# Side-chain changes in a minibinder against a thiamine-binding protein domain

The target is a bacterial thiamine-binding protein domain-containing protein.

Target sequence: MKCMADLCVIPFNGNISVADEIAQCHRVLQRFNLDIQLHGYGTNLYGEWDEVFAAIKACHTELHDQGIVRISSTIKVGTRTDKDQTIQDKVDAVDRRLGE

Starting binder: SNLSAEEIMERVIESPIWKAFPGADEELAADIMEQVKSFTREQVVEFIRNHFGPHFRHQMGPEAFERELERVAN

Nothing here is measured; all structures and outcomes are computed predictions.

## 1. F39V

Think of F39V as a downgrade to predicted binding. In the starting design, our reference, the binder's loop residue Phe39 rests against target Ile16. With valine, the binder has no reliable placement, so I can only infer that a short, branched side chain is a poor substitute for the ring. Phe39 stays.

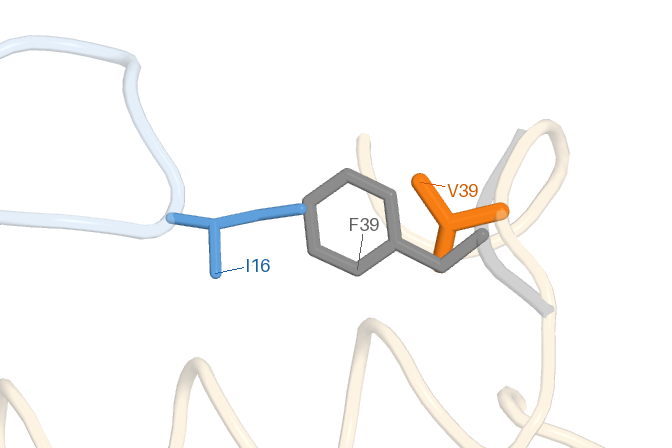
F39V overlaid on the reference pose, with the old side chain gray, the new one orange and target Ile16 blue. The close-ups each come from a single predicted structure, whose polar contacts are dashed; a bond that most other predictions lack is treated as absent in the text.

## 2. E27M

For the binder in complex with the target, E27M is predicted to be affinity-neutral. Glu27, on binder helix 3, forms a salt bridge with target Arg70, which methionine only grazes. That charge pair seems dispensable, and the reference is unchanged.

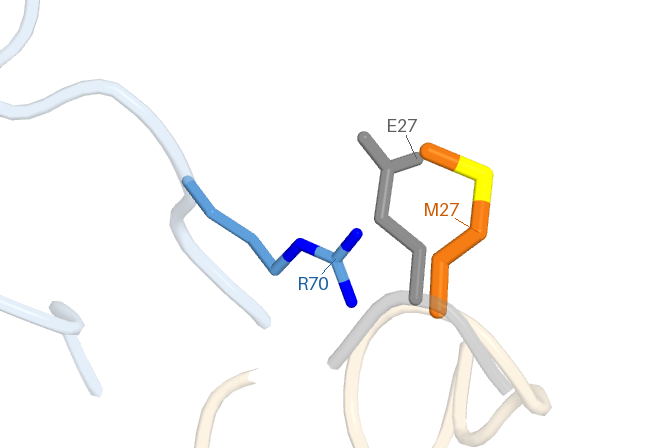
E27M beside target Arg70.

## 3. N50T

Predicted affinity after N50T stands about level with the reference. Asn50, on binder helix 4, hydrogen-bonds to the backbone of target Ile16, whereas threonine just brushes target Ile10, Ile16 and Val18. Losing the bond apparently costs little, but with no gain, Asn50 stays.

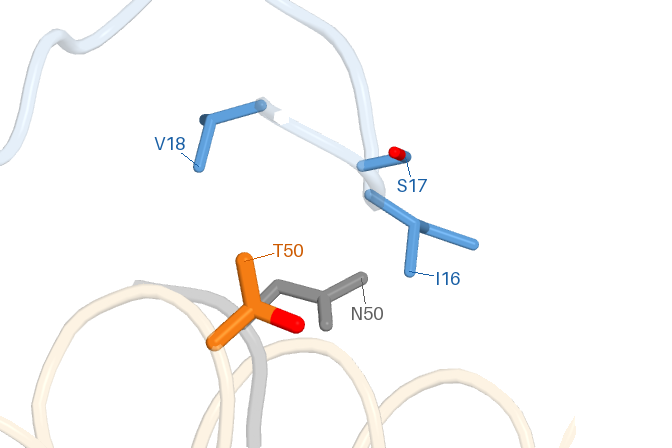
N50T with target Ile16, Ser17 and Val18.

## 4. H58M

For binding to the target, H58M is predicted to be highly beneficial. His58, on binder helix 4, hydrogen-bonds to target Asp6 and lies against Asp6, Tyr41 and Lys76. Methionine gives up that bond and Tyr41, keeps the backbone hydrogen bond to Lys76, and stretches across target Asp6, Leu7, Cys8, Thr74 and Lys76. Binder Pro54 also gains contact with target Cys8. A flexible, nonpolar chain probably fits these strands more closely. This becomes the reference.

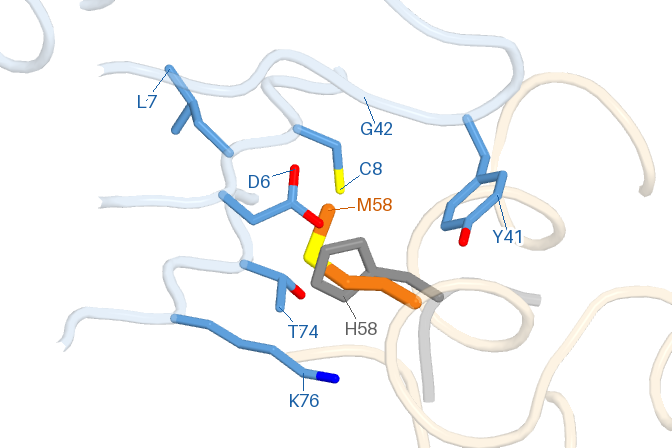
H58M with target Asp6, Leu7, Cys8, Tyr41, Thr74 and Lys76.

## 5. N50K

With N50K in place, predicted binding falls sharply. Like threonine, lysine loses the bond to the target's Ile16 backbone and only skims Ile10, Ile16 and Val18, so the contacts don't explain the difference. Perhaps a long, charged chain is unwelcome beside these nonpolar residues. The binder keeps Asn50.

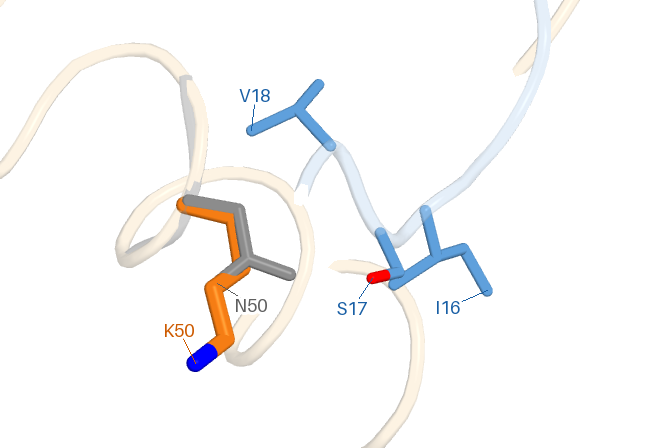
N50K with target Ile16, Ser17 and Val18.

## 6. F21H

Think of F21H as a major upgrade to modelled binding. The binder's loop residue Phe21 sits against target Phe12 and Ser72, while histidine scarcely reaches Ser72. Binder Asp31 now meets target Phe12, binder His51 leaves target Ile10 and Phe12, and binder Pro22 trades its backbone hydrogen bond to target Ser72 for simple packing. These shifts don't readily explain so large a gain. The new reference carries H58M and F21H.

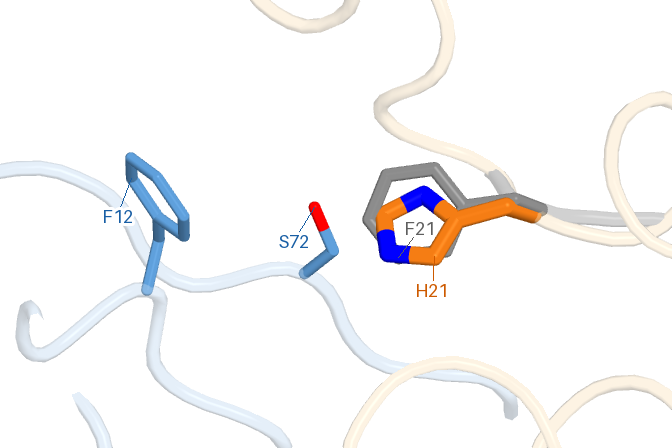
F21H with target Phe12 and Ser72.

## 7. H55Y

In the modelled complex, H55Y is a strongly affinity-reducing change. His55, on binder helix 4, nestles among target Cys8, Ile10, Ser72 and Ser73 and hydrogen-bonds to Thr74. The tyrosine variant yields no dependable binding arrangement. I suspect the larger ring cannot fit there while keeping that bond. His55 stays.

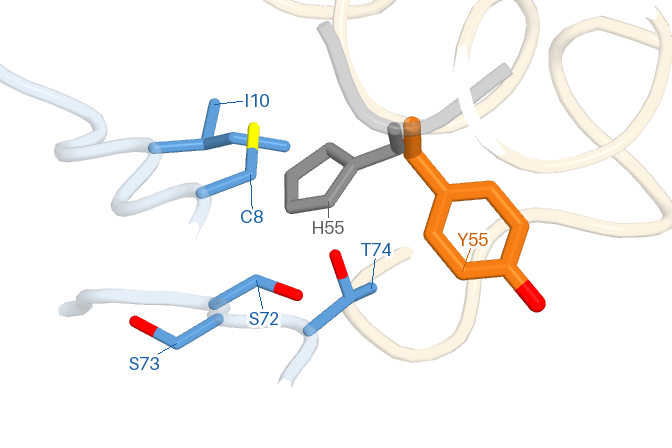
H55Y with target Cys8, Ile10, Ser72, Ser73 and Thr74.

## 8. H51I

Computed affinity after H51I stands far below the reference. His51, on binder helix 4, hydrogen-bonds to the target backbone at Asn15 and Ile16 and touches Val18. Isoleucine lies against target Ile10, Phe12 and Val18, but its side chain cannot hydrogen-bond. Binder His21 and Pro22 gain bonds to target Ser72, while binder Asp31 loses target Phe12. The target loop seems to need a polar partner here, and His51 stays.

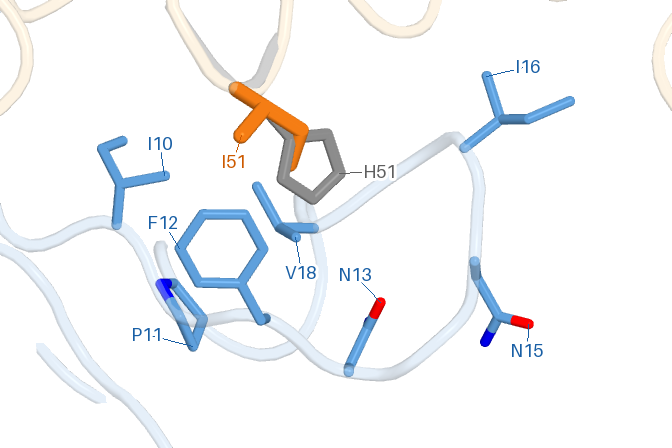
H51I with target Ile10, Phe12, Asn15, Ile16 and Val18.

## 9. F39I

For predicted binding, F39I is very harmful. Replacing the ring that meets target Ile16 again leaves the binder's placement uncertain. Isoleucine is amply hydrophobic, which suggests that aromatic shape or reach matters. The reference holds.

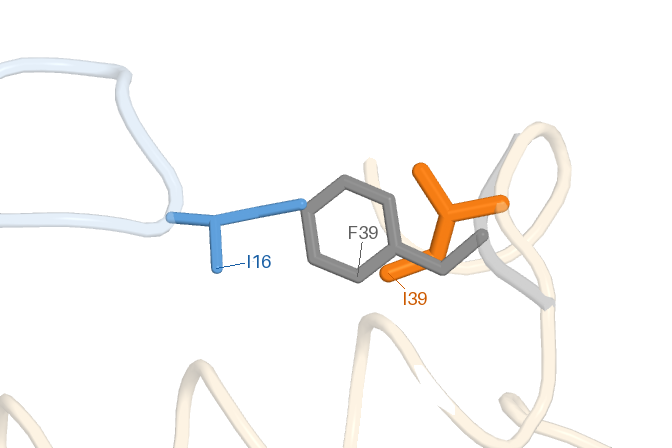
F39I overlaid on the reference pose, beside target Ile16.

## 10. L28H

With L28H in place, modelled binding falls. Leu28, on binder helix 3, contacts target Phe12 and Arg70; histidine keeps only Arg70. Binder Pro22 and His55 gain hydrogen bonds to target Ser72, but these apparently cannot make up for the lost nonpolar contact. Leu28 stays.

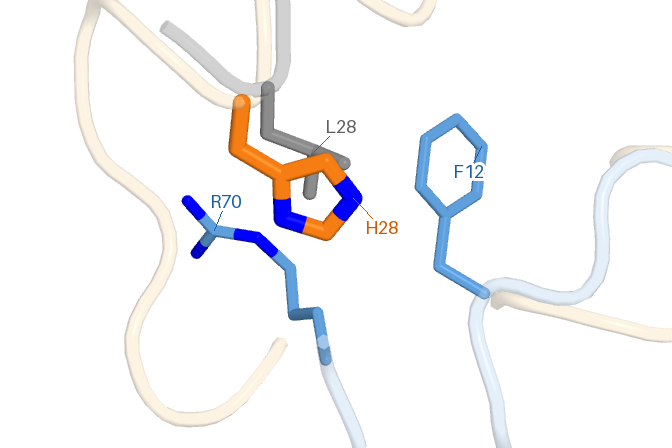
L28H with target Phe12 and Arg70.

## 11. M58T

Think of M58T as a severe downgrade to expected binding. Threonine touches only target Thr74, losing methionine's contacts with Asp6, Leu7, Cys8 and Lys76, including the backbone hydrogen bond. It is probably too short to span the strands. The binder keeps Met58.

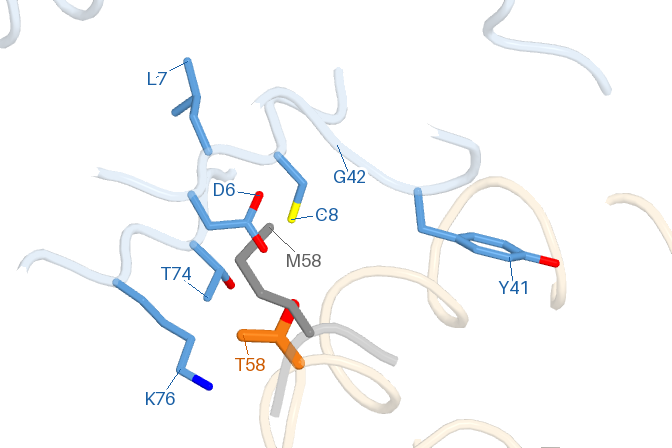
M58T with target Asp6, Leu7, Cys8, Thr74 and Lys76.

## 12. F39Y

For the binder on its target, F39Y is predicted to enhance affinity. Tyrosine rests on target Ile16 as phenylalanine does, consistent with a preference for a ring. Its hydroxyl makes no evident bond to the target, and binder Gln35 loses its bond to the backbone of target Gly14, so the contacts leave the gain unexplained. F39Y joins the reference.

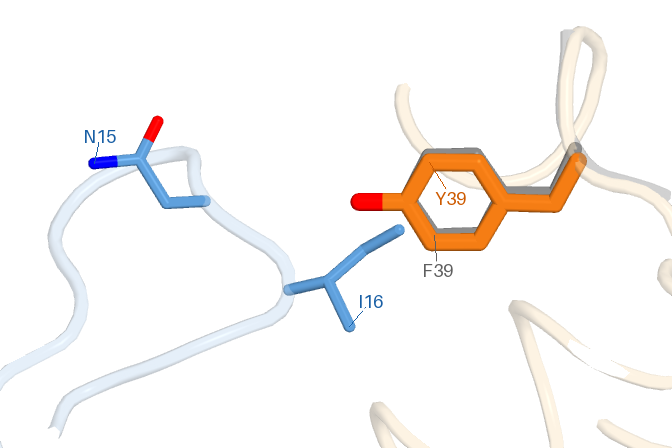
F39Y with target Asn15 and Ile16.

## 13. M58Q

Predicted affinity after M58Q stands far below the reference. Glutamine keeps the interactions with target Thr74 and Lys76 and hydrogen-bonds to the Asp6 backbone, but no longer packs against Asp6, Leu7 or Cys8. Binder Pro54 also loses target Cys8, though binder Pro22 and His55 gain bonds to target Ser72. Glutamine is roughly methionine's length, so nonpolar character seems to matter alongside reach. Met58 stays in the binder.

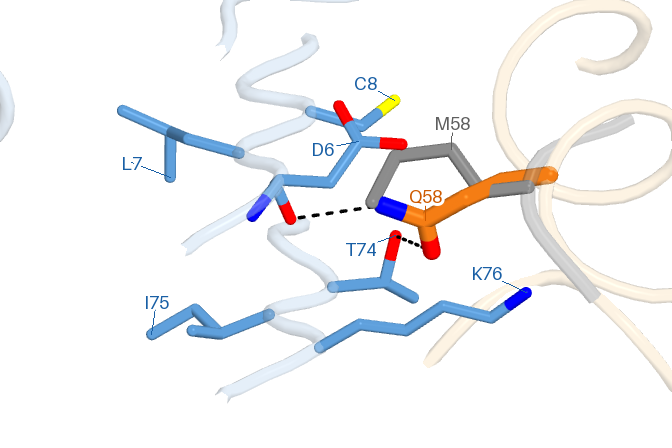
M58Q with target Asp6, Leu7, Cys8, Thr74, Ile75 and Lys76.

## 14. D31E

For binding to the target, D31E is predicted to be of little consequence. Either acid at this position on binder helix 3 leans on target Phe12, so the extra methylene appears to add nothing. The reference keeps Asp31.

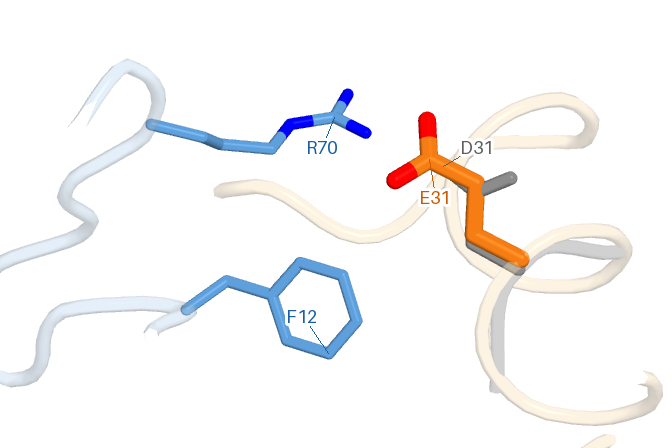
D31E with target Phe12 and Arg70.

## 15. H51Y

With H51Y in place, computed binding falls. Tyrosine lies against target Ile10, Pro11 and Phe12, abandoning histidine's contact with Val18 and its bond to the Asn15 backbone. Binder His21 and Pro22 again gain bonds to target Ser72. As with isoleucine, added packing seems a poor exchange for bonding to the loop. The binder keeps His51.

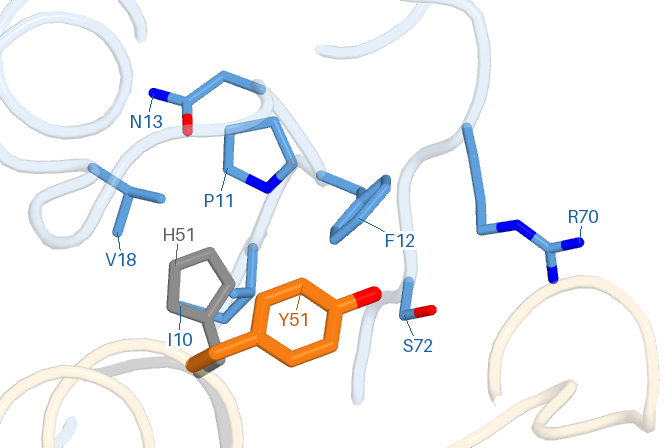
H51Y with target Ile10, Pro11, Phe12, Val18 and Ser72.

## 16. F47D

Think of F47D as a steep downgrade to predicted binding. Phe47, on binder helix 4, helps surround target Ile16, and with aspartate no trustworthy complex emerges. A small, charged group presumably disrupts this nonpolar cradle, and perhaps the binder's own core. Phe47 stays.

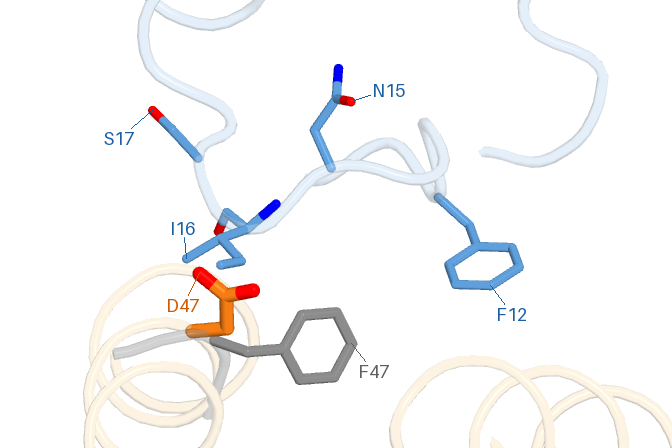
F47D overlaid on the reference pose, with target Phe12, Asn15, Ile16 and Ser17.

## 17. L28Q

In the predicted complex, L28Q is an affinity-reducing change. Glutamine keeps contact with target Arg70 and adds a hydrogen bond to it but, like histidine, loses target Phe12. Both variants suggest that leucine's value lies in covering that ring. The binder keeps Leu28.

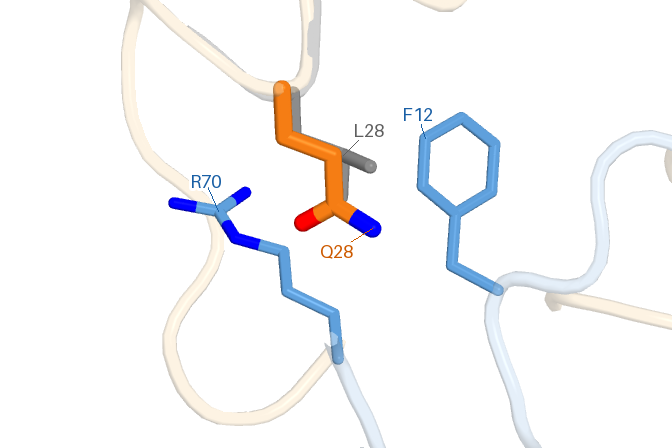
L28Q with target Phe12 and Arg70.

## 18. D25W

Expected affinity after D25W stands below the reference. Asp25, in a binder loop, forms a salt bridge with target Arg70, whereas tryptophan finds no consistent partner on the target. This charge pair seems to matter more than the one binder Glu27 makes in the starting design. Asp25 stays.

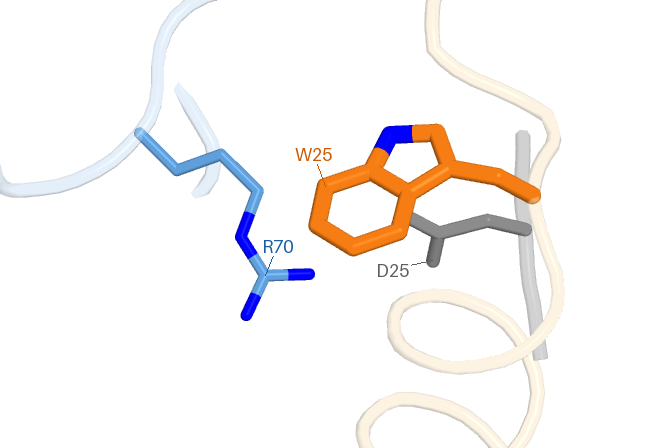
D25W beside target Arg70.

## 19. E27D

With E27D in place, predicted binding stays about level. In this reference, binder Glu27 only grazes target Arg70, and aspartate does the same. Binder Phe47 picks up target Phe12 without evident benefit. The position looks peripheral, and the reference is unchanged.

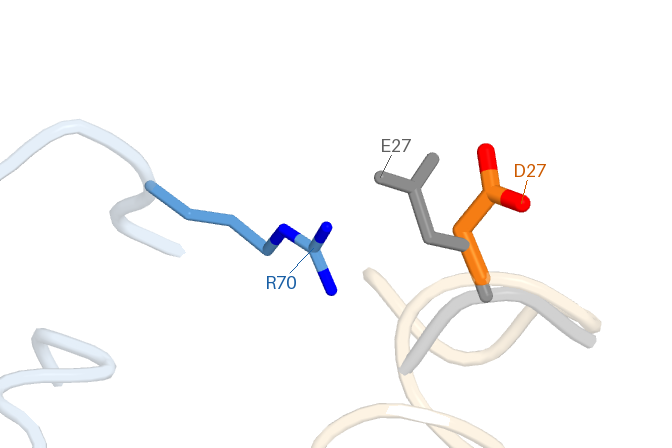
E27D beside target Arg70.

## The final design and what the target wants

The best design overall carries F21H, F39Y and H58M, and is predicted to bind far better than the start.

Final binder: SNLSAEEIMERVIESPIWKAHPGADEELAADIMEQVKSYTREQVVEFIRNHFGPHFRMQMGPEAFERELERVAN

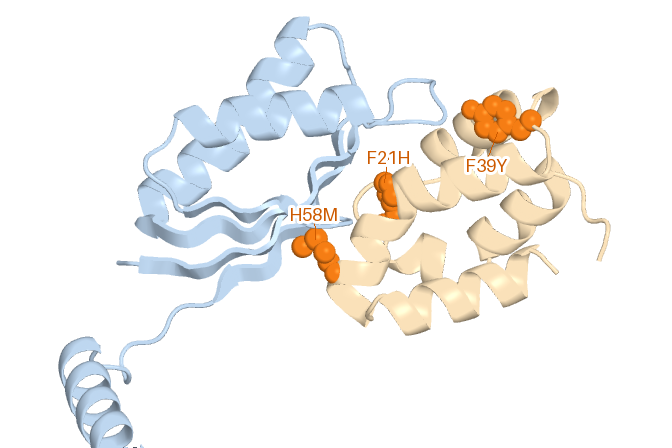
The final complex, with the target pale blue, the binder pale orange and the side chains changed by F21H, F39Y and H58M as orange spheres.

Against the target's strands, the predictions favor a long, nonpolar methionine at binder position 58 and a histidine at 55 that bonds to target Thr74. Along the target's loop, they favor binder His51 bonding to the backbone, and aromatic rings at binder positions 39 and 47 around target Ile16, with tyrosine best of those tried at 39. They also favor binder Leu28 against target Phe12, binder Asp25 opposite target Arg70 and, for unclear reasons, histidine over phenylalanine at binder position 21.

Binder positions 27 and 31 tolerate the changes tried, and 50 accepts threonine but not lysine. The predictions argue against branched aliphatic residues at 39, aspartate at 47, polar replacements at 28 or 58, and larger rings at 51 or 55. Extra contacts alone are a poor guide: the favored designs match nonpolar surface with nonpolar side chains while preserving the polar interactions of binder Asp25, His51 and His55.